The target is a SinR family protein from Actinomycetes, possibly a single domain of it, and the binder is a nanobody. The face being targeted is chemically mixed. Lysines bring positive charge, a tyrosine, histidines and tryptophans offer broad rings, and an exposed strand presents backbone that can pair with another chain. A binder has to answer charge with charge, cover the rings, and satisfy the strand's hydrogen bonds, all with a few short loops. No laboratory measurements stand behind this account: the structures and the binding effects alike are computational predictions.

Residues are numbered sequentially along each chain as shown.

Target sequence: MTAYLVSYDLKAPGKNYDSLIKYLKSHTNWWHHLGSTWVIVTNLSATQLRDGIAEHADDNDKFLVVKSGGIGAWSGFSTEGSEWLRKQL

Starting nanobody: QVQLQESGGGLVQPGGSLRLSCAASGLISSIFKYGWFRQAPGKEREFVAMISVLFGITDYADSVKGRFTISRDNGKNTVYLQMDSLKPEDTAVYYCAARDEDSDYSGIGFVYDSWGQGTQVTVSS

Computed backbone of the complex, before any changes:
């Protein structure tokens, strides 16, 4: 299982937003305590995850998938959100 | 409410196979994911496999990958776990679990809100 940081910039959120959210939530584990940034835990490659996201986005939308290096720092999240990051990044 | 009923557990020799079934009933239209978990005596419950309803995404714990297969019958509300090449370390109570779409209060995706009673799998000579 690999943890990926996923970030997106949607030009015209609408019907496709619901489909994208459902797709992201369909993975084994996920974290969503920011507006447009998730951590997704999956056996997919970064390329496969990007391709899956693209099926639920418009041609004008932007998205980035980056593998976690295992080190991070954060502020302002709940205890549960913070503990999840400590364990899964 | 969703009710989950596991079946298909039993005693099997090392290298053998079993197929577990999980029948879902009740308010099943909002189920978003199914999972299989297991718990050996004195150990914490651990993830085994998952399948998502809408997209058919499957995933497995590293310890069972290549030996276990999760599947779902689209015409029946039943989830299966095919377990091949069973080892003594696979001995546990196996639980079916389901996640409702509306249960995302924590912002974290590993929570399941409905659980079966469990079925015993014993791998022993």
């Amino acid at each position: 299982m690999t943890a990926y940081l996923v970030s997106y910039d949607l030009k015209a959120p609408g019907k496709n937003y619901d489909s994208l959210i459902k797709y992201l939530k369909s993975h084994t584990n996920w974290w969503h305590h920011l507006g447009s940034t998730w951590v997704i835990v999956t056996n997919l490659s970064a390329t496969q995850l990007r391709d899956g996201i693209a099926e639920h986005a418009d041609d004008n939308d932007k998205f980035l998938v980056v593998k976690s290096g295992g080190i991070g720092a954060w502020s302002g999240f709940s205890t549960e959100g913070s503990e999840w990051l400590r364990k899964q990044l | 409410q969703v009710q989950l009923q596991e079946s298909g557990g039993g005693l099997v020799q090392p290298g053998g196979s079993l197929r577990l079934s999980c029948a879902a009933s009740g308010l099943i239209s909002s189920i978003f994911k199914y999972g299989w978990f297991r718990q050996a005596p004195g150990k914490e419950r651990e993830f085994v496999a998952m399948i998502s309803v809408l997209f058919g995404i499957t995933d497995y714990a590293d310890s069972v990958k290549g030996r276990f297969t999760i599947s779902r019958d689209n015409g029946k509300n039943t989830v299966y776990l095919q377990m091949d090449s069973l080892k003594p370390e696979d001995t546990a109570v196996y639980y079916c679990a389901a996640r409702d779409e509306d249960s995302d209060y924590s912002g974290i995706g590993f929570v399941y809100d409905s659980w079966g009673q469990g079925t015993q799998v014993t791998v022993s000579s």

In the starting model, the binder's third loop (CDR3) ran alongside target residues 29 to 33, with acidic residues near Lys22 and Lys25. The first two loops covered Lys22 to Thr28 and reached Met1 and Asn43. Each design below was made from the current lead, which at first was this starting nanobody.

## Design 1: Asp102Thr/Ser103Asp/Tyr105Glu

These three CDR3 mutations changed residues that had no steady contact with the target in the current lead.

Mutant: Asp102Thr/Ser103Asp/Tyr105Glu; predicted classification: affinity-neutral. The lead stayed as it was.

None of the new side chains found a steady partner either. Nearby, binder Asp104 no longer packed against target Lys25, and binder Asp59 lost a hydrogen bond to the backbone of Asn43. The small effect probably reflects how little these three positions touched the target.

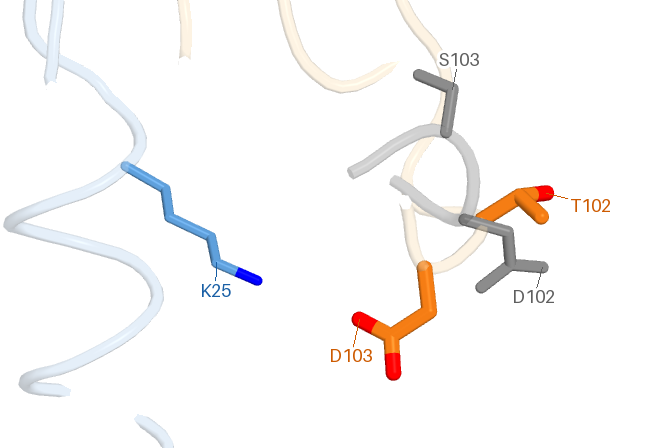
Asp102Thr and Ser103Asp near target Lys25, with the old side chains gray, the new ones orange and the target's residue blue. The close-ups each come from a single predicted structure, whose polar contacts are dashed; the discussion ignores those that don't recur across predictions.

## Design 2: Phe32Leu/Ile108Pro

Phe32, in CDR1, lay against target Lys22, Lys25 and Ser26. Ile108, in CDR3, rested on Glu80 and Trp84.

The predicted affinity of the Phe32Leu/Ile108Pro variant for the target was maintained, and the lead did not change.

Leu32 still covered Lys22 and Lys25 but not Ser26, while Pro108 kept only Trp84. Elsewhere, some contacts were gained and others lost. Both replacements are nonpolar, which may be why the surface tolerated them.

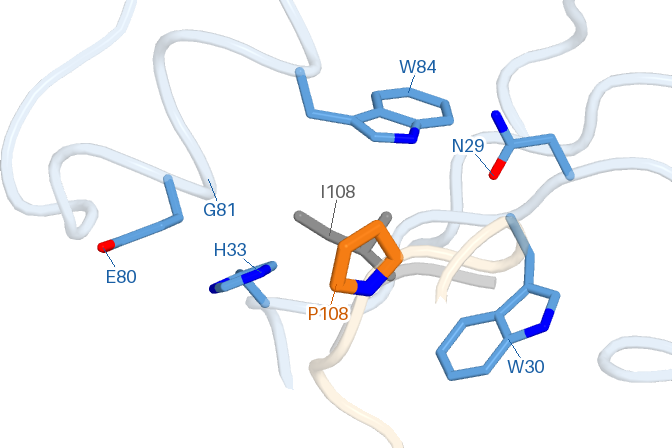
Ile108Pro beside target Trp84, Glu80 and neighboring residues.

## Design 3: Glu101Arg/Asp104Asn

Both CDR3 residues carried negative charge to the target's lysines. Glu101 formed a salt bridge with Lys22, and Asp104 formed one with Lys25 while also touching Trp30.

Engineered into the current lead, the Glu101Arg/Asp104Asn pair was predicted to loosen binding to the target. It was not adopted.

The model gave no reliable placement for the variant, so its new contacts cannot be read. The likely reason is charge: arginine would repel Lys22, and asparagine has no charge to offer Lys25. The two effects were not separated.

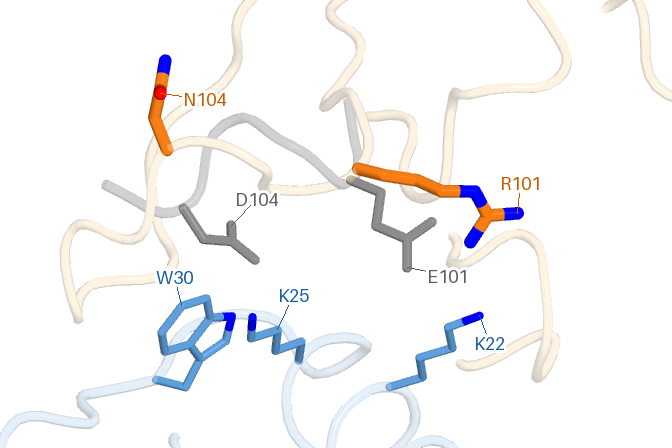
Glu101Arg and Asp104Asn near target Lys22, Lys25 and Trp30.

## Design 4: Phe55Gln/Asp104Arg/Ile108Met

Phe55, in CDR2, covered target Lys22, Tyr23 and His56. Asp104 held its salt bridge with Lys25, and Ile108 sat against Glu80 and Trp84.

The binder bearing Phe55Gln/Asp104Arg/Ile108Met was predicted to stick to the target far worse than the current lead, which was kept.

Again there was no dependable pose from which to read contacts. Arginine at 104 would place positive charge near Lys25, a plausible source of trouble, but the three mutations came together and none can be blamed alone.

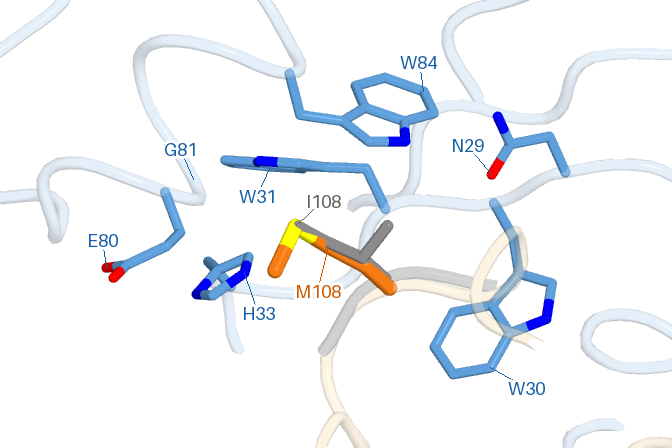
Ile108Met near target Trp84, Glu80 and the Asn29 to Trp31 strand.

## Design 5: Asp104Glu/Tyr105Glu/Ser106Ile

Three neighboring CDR3 residues changed. Asp104 had its salt bridge with Lys25 and touched Trp30, Tyr105 had no steady contact, and Ser106 made a hydrogen bond to His33 through its backbone.

Should Asp104Glu/Tyr105Glu/Ser106Ile be adopted, the target would, by prediction, be held more tightly. All three mutations were carried forward into a new lead.

Glu105 now hydrogen-bonded to target Tyr17, lay against Tyr17, Ile21 and His32, and made a backbone hydrogen bond to His32. Ile106 covered His32 and His33. Glu104 kept hold of Lys25 through a backbone hydrogen bond. The gain probably came from this wider contact, though the credit belongs to the trio.

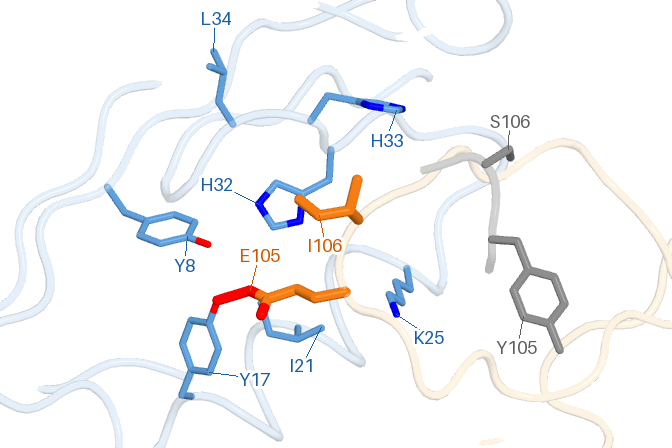
Tyr105Glu and Ser106Ile among target Tyr17, Ile21, His32 and His33.

## Design 6: Asp102Thr/Ile108Arg

In the new lead, Asp102 only grazed target Lys25, while Ile108 rested on Trp31, Glu80 and Trp84.

Mutant: Asp102Thr/Ile108Arg; predicted classification: affinity-reducing. The lead was retained.

Arg108 did form a salt bridge with target Glu80. Meanwhile Glu105 lost its contacts with Tyr17, and Glu104 lost its backbone hydrogen bond to Lys25. The new salt bridge apparently did not make up for the rest, but this pair alone cannot say which mutation did the harm.

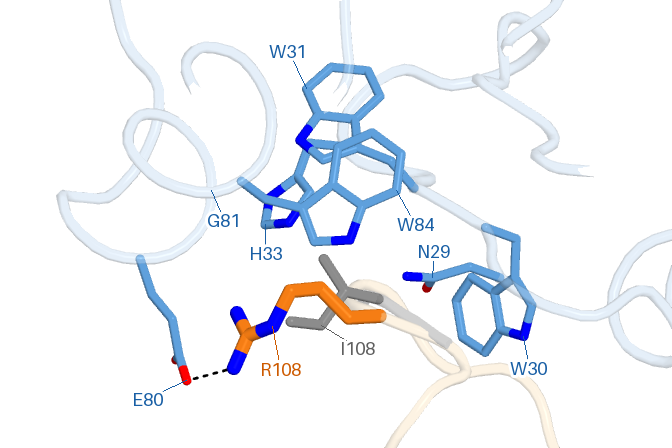
Ile108Arg near target Glu80, Trp84 and Trp31.

## Design 7: Lys33Val/Ile57Val

The side chain of Lys33, in CDR1, hydrogen-bonded to the backbone of target Lys25 and His27 and touched Ser26. Ile57, in CDR2, covered Tyr23 and Ser26.

The predicted affinity of the Lys33Val/Ile57Val variant for the target decreased, so neither mutation was kept.

Val33 had no steady contact, and Val57 reached only Tyr23. Met50 and Asp59 picked up new neighbors, but the backbone hydrogen bond from Phe110 to Asn29 disappeared. Valine is smaller than either residue it replaced, which may have left the surface less well covered.

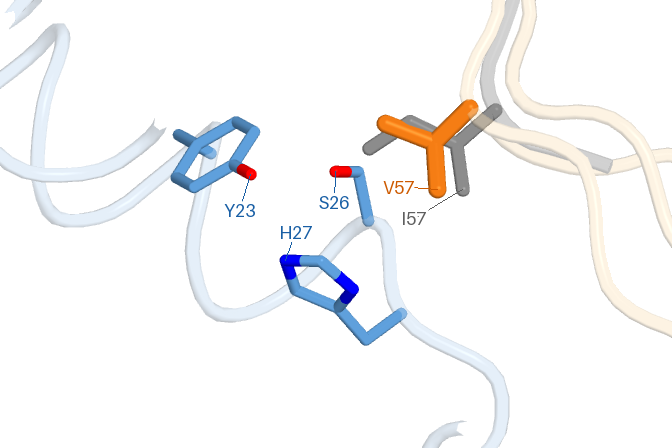
Ile57Val beside target Tyr23, Ser26 and His27.

## Design 8: Ile108Arg

This mutation was now tested alone. Ile108 still lay against target Trp31, Glu80 and Trp84.

Engineered into the current lead, Ile108Arg was predicted to preserve binding to the target, at about the same strength. The lead stood.

This time Arg108 made no salt bridge and came only loosely near Asn29. Ile106 reached Glu80, while Glu105 again lost Tyr17 and Glu104 lost Lys25. These contacts do not explain why the outcome was so even. They do show that Ile108Arg alone does not account for the predicted loss in design 6.

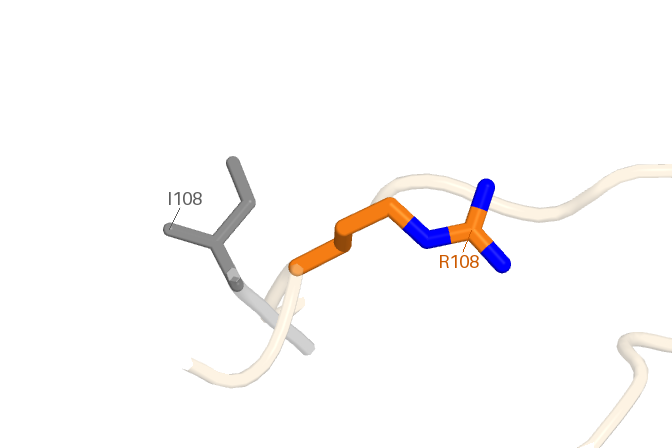
Ile108Arg, with no target residue close enough to be drawn.

## Design 9: Lys33Ile/Phe110Thr

Lys33 held the backbone of target Lys25 and His27 through its side chain. Phe110, in CDR3, touched Asn29 and made a backbone hydrogen bond to it.

The binder bearing Lys33Ile/Phe110Thr was predicted to stick to the target about as well as the current lead, which remained in place.

Ile33 kept its contact with Ser26 but lost the hydrogen bonds. Thr110 kept the backbone hydrogen bond and added side-chain hydrogen bonds to Asn29 and Trp84. One polar gain may have offset the other polar loss.

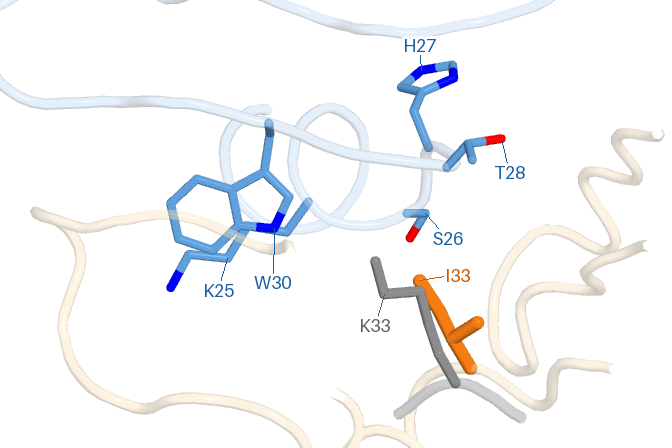
Lys33Ile near target Lys25, Ser26 and His27.

## Design 10: Asp102Thr

Here the other half of design 6 stood alone. Asp102 only skimmed target Lys25 in the current lead.

Should Asp102Thr be adopted, the target would, by prediction, be held more weakly. It was set aside.

Thr102 gained a backbone hydrogen bond to Lys25, and Phe55 reached Ser26, while Ile108 lost Trp31. On a count of hydrogen bonds this looks like no loss at all. The likelier reason is charge, since threonine removes a negative group close to a lysine, where attraction can matter even without firm contact.

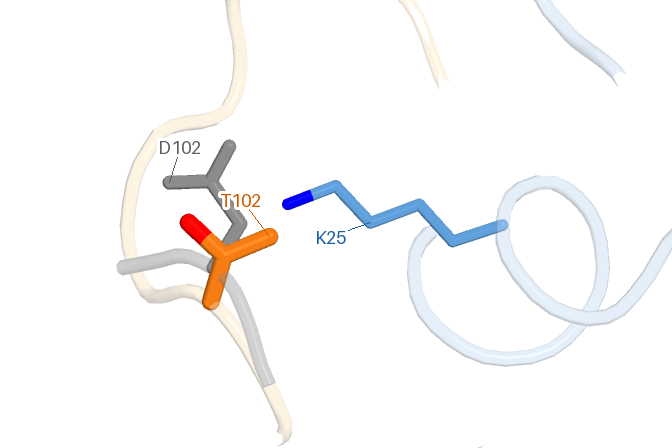
Asp102Thr beside target Lys25.

## Design 11: Thr58Ala/Phe110Met

Thr58, in CDR2, had no steady contact with the target. Phe110 touched Asn29 and hydrogen-bonded to it through its backbone.

Mutant: Thr58Ala/Phe110Met; predicted classification: affinity-enhancing. Both mutations entered the new lead.

Ala58 still touched nothing steadily. Met110 kept the backbone hydrogen bond and covered Thr28 as well as Asn29. Some packing was lost elsewhere: Asp59 on Thr28, and Glu105 and Ile106 on His32. The extra reach of Met110 may have helped, but the two mutations were never tested apart.

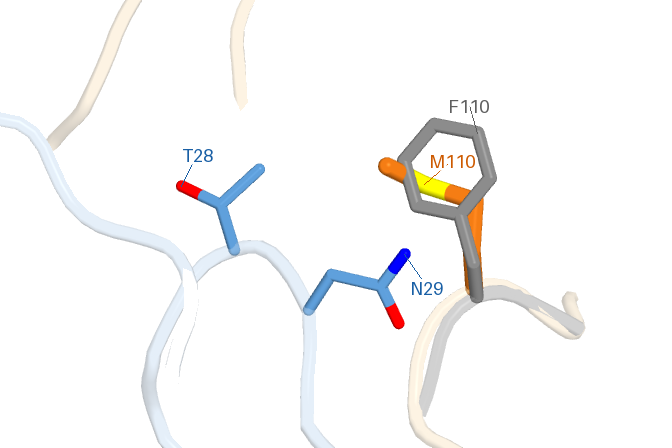
Phe110Met beside target Thr28 and Asn29.

## Design 12: Met50Phe/Gly107Glu/Ile108Lys

Met50, in CDR2, sat on target Thr28. Gly107 paired backbone to backbone with His32, and Ile108 covered Trp31, Glu80 and Trp84.

The predicted affinity of the Met50Phe/Gly107Glu/Ile108Lys variant for the target decreased sharply. The lead was unchanged.

No trustworthy pose emerged. Glycine has no side chain, so glutamate adds bulk and charge right where two backbones meet, which may have disturbed the pairing. The other two mutations could have contributed just as well.

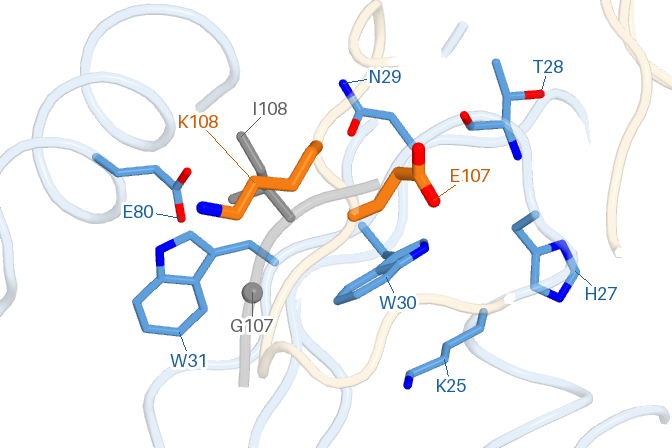
Gly107Glu and Ile108Lys along the target strand from Thr28 to Trp31, near Glu80.

## Design 13: Phe32Gln/Met50Gln

Phe32 covered target Lys22, Lys25 and Ser26, and Met50 rested on Thr28.

Engineered into the current lead, Phe32Gln/Met50Gln was predicted to loosen binding to the target, and it went no further.

Gln50 kept Thr28 and gained a side-chain hydrogen bond to the backbone of Ser26. Gln32, however, only brushed Lys25. Lys33 and Asp59 traded some hydrogen bonds for others. The loss of nonpolar, aromatic cover at position 32 is a reasonable suspect, though not an isolated one.

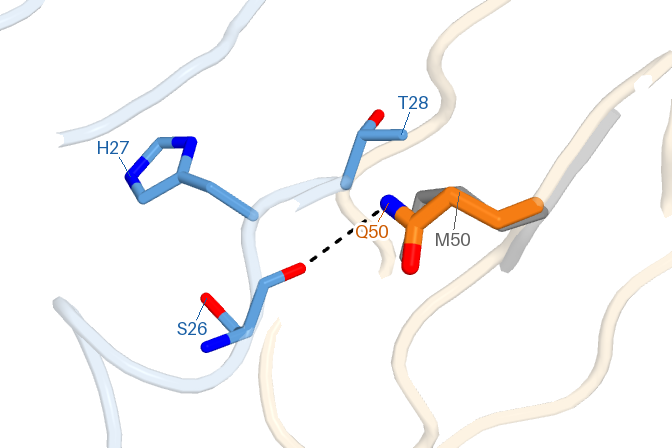
Met50Gln near target Ser26, His27 and Thr28.

## Design 14: Met50Thr/Ile57Ser/Glu105His

Met50 touched target Thr28, and Ile57 covered Tyr23 and Ser26. Glu105 hydrogen-bonded to Tyr17, lay against Tyr17 and Ile21, and made a backbone hydrogen bond to His32.

The binder bearing Met50Thr/Ile57Ser/Glu105His was predicted to stick to the target far worse than the current lead, which was kept.

The pose could not be trusted, so new contacts are unknown. Two nonpolar side chains became small and polar, and an acid was lost. Less nonpolar cover is a likely part of the cause, but the shares cannot be divided.

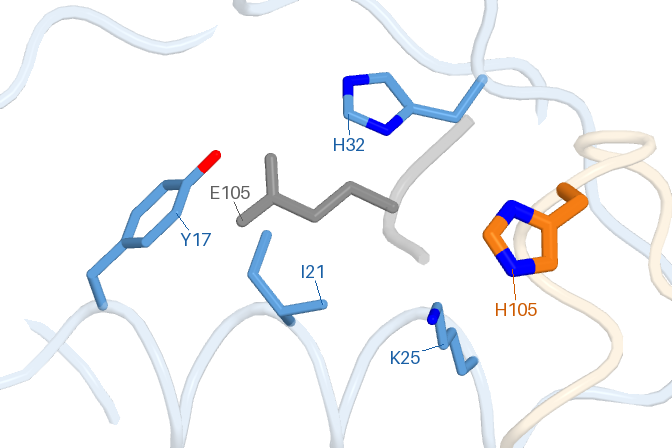
Glu105His near target Tyr17, Ile21, Lys25 and His32.

## Design 15: Ile57Tyr/Asp59Gln

Ile57 lay on target Tyr23 and Ser26. Asp59, also in CDR2, touched Met1 and Asn43, and its side chain hydrogen-bonded to Thr28, Asn43 and the backbone of Asn43.

Should Ile57Tyr/Asp59Gln be adopted, the target would, by prediction, be held much more weakly. Neither mutation was kept.

No reliable placement was found. Tyrosine is much bulkier than isoleucine, and glutamine is longer than aspartate and uncharged, so either could have upset a closely fitted patch.

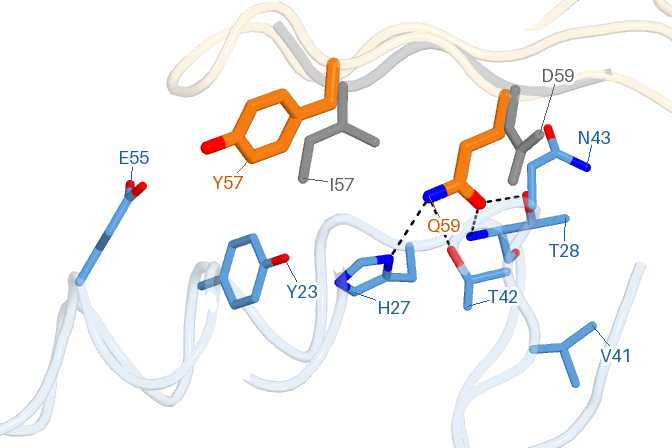
Ile57Tyr and Asp59Gln near target Tyr23, Thr28 and Asn43.

## Design 16: Glu105Tyr/Ile108Met

Glu105 held target Tyr17 and His32 by hydrogen bonds and touched Ile21. Ile108 covered Trp31, Glu80 and Trp84.

Mutant: Glu105Tyr/Ile108Met; predicted classification: affinity-reducing. The lead remained.

Tyr105 had no steady contact, just as in the starting nanobody. Met108 kept only Trp84, and Glu104 lost its backbone hydrogen bond to Lys25. Losing the acid's polar contacts at 105 probably mattered, with the thinner cover at 108 a possible second cause.

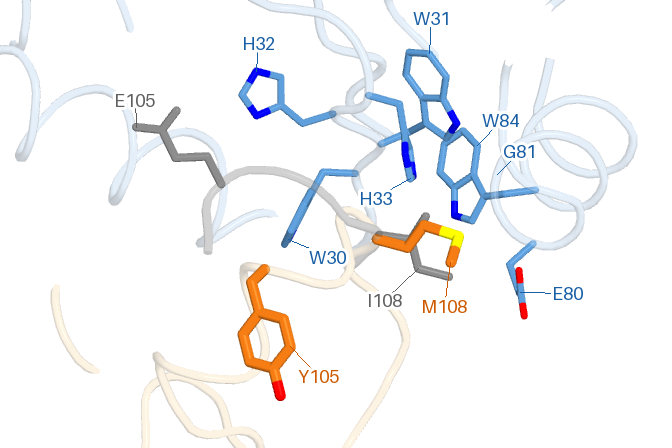
Glu105Tyr and Ile108Met near target His32, Trp31, Glu80 and Trp84.

## Design 17: Met110Asp

Met110 covered target Thr28 and Asn29 and made a backbone hydrogen bond to Asn29.

The predicted affinity of the Met110Asp variant for the target increased. This single mutation was carried forward and made the new lead.

Asp110 kept the backbone hydrogen bond and the contact with Asn29 but gave up Thr28. Ile106 regained His32. The contacts alone do not clearly explain the gain, although a charged side chain beside polar Asn29 is chemically reasonable.

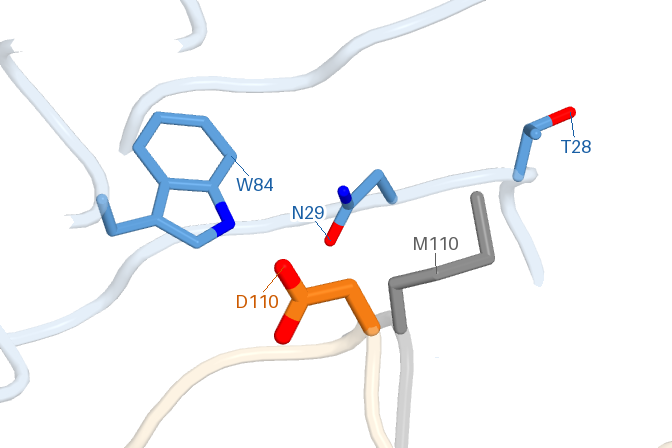
Met110Asp beside target Asn29, Thr28 and Trp84.

## Design 18: Leu54Ile/Ile108Phe

Leu54, in CDR2, rested on target Lys22, and Ile108 on Trp31, Glu80 and Trp84.

Engineered into the current lead, Leu54Ile/Ile108Phe was predicted to loosen binding to the target by a large margin. It was not adopted.

Phe108 touched more of the target than isoleucine had, adding His33 and Gly81. Ile54 only skirted Lys22, and Ile106 lost His32. More contact did not mean a better prediction here. Phenylalanine's bulk may have strained the fit, but the contacts do not explain so large a drop.

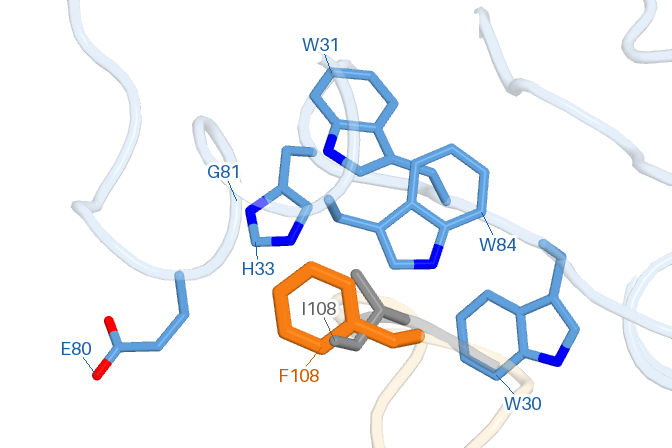
Ile108Phe among target Trp31, His33, Glu80, Gly81 and Trp84.

## The best design

The lead from design 17 was the overall best, predicted to bind far better than the starting nanobody, with a confidently modelled interface. It carries Thr58Ala, Asp104Glu, Tyr105Glu, Ser106Ile and Phe110Asp.

Final sequence: QVQLQESGGGLVQPGGSLRLSCAASGLISSIFKYGWFRQAPGKEREFVAMISVLFGIADYADSVKGRFTISRDNGKNTVYLQMDSLKPEDTAVYYCAARDEDSEEIGIGDVYDSWGQGTQVTVSS

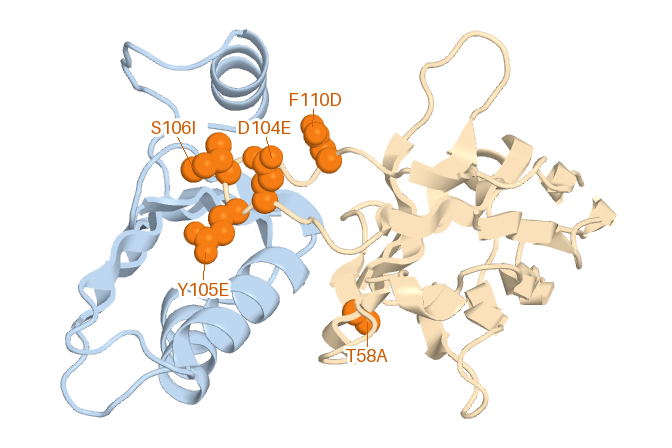
The whole final complex, with the target pale blue, the binder pale orange and the side chains that differ from the start as orange spheres.

## What this target wants from a binder

The predictions favor acidic side chains facing the target's lysines. In the final model Glu101 pairs with Lys22 and Asp102 with Lys25. Removing the charge at 102 alone weakened the prediction, though the same change was neutral when two acids were added nearby. Positive charge at 101 or 104 appeared only in weakened combinations.

At 105 they favor glutamate, which reaches Tyr17 and His32. Tyrosine and histidine there both came with losses, always alongside other mutations. Ile106 adds nonpolar cover over His32 and His33, and was tested only as part of its trio.

At 110 they favor aspartate over methionine, the clearest single gain. Gly107 is best left alone, since its backbone pairs with His32 and the one replacement tried was in a far weaker design.

The first two loops call for nonpolar cover: Phe or perhaps Leu at 32, Met at 50, Leu at 54, Phe at 55 and Ile at 57. Asp59 supplies hydrogen bonds to Thr28 and Asn43. Lys33 looks useful but perhaps replaceable. Most of this rests on combined mutations, so it is guidance rather than proof.

Position 108 urges caution. Isoleucine was never bettered, yet arginine alone was neutral, as was proline alongside Phe32Leu. What the predictions advise avoiding is positive charge near the lysines, polar swaps in the nonpolar patches, and added bulk where the fit is already close.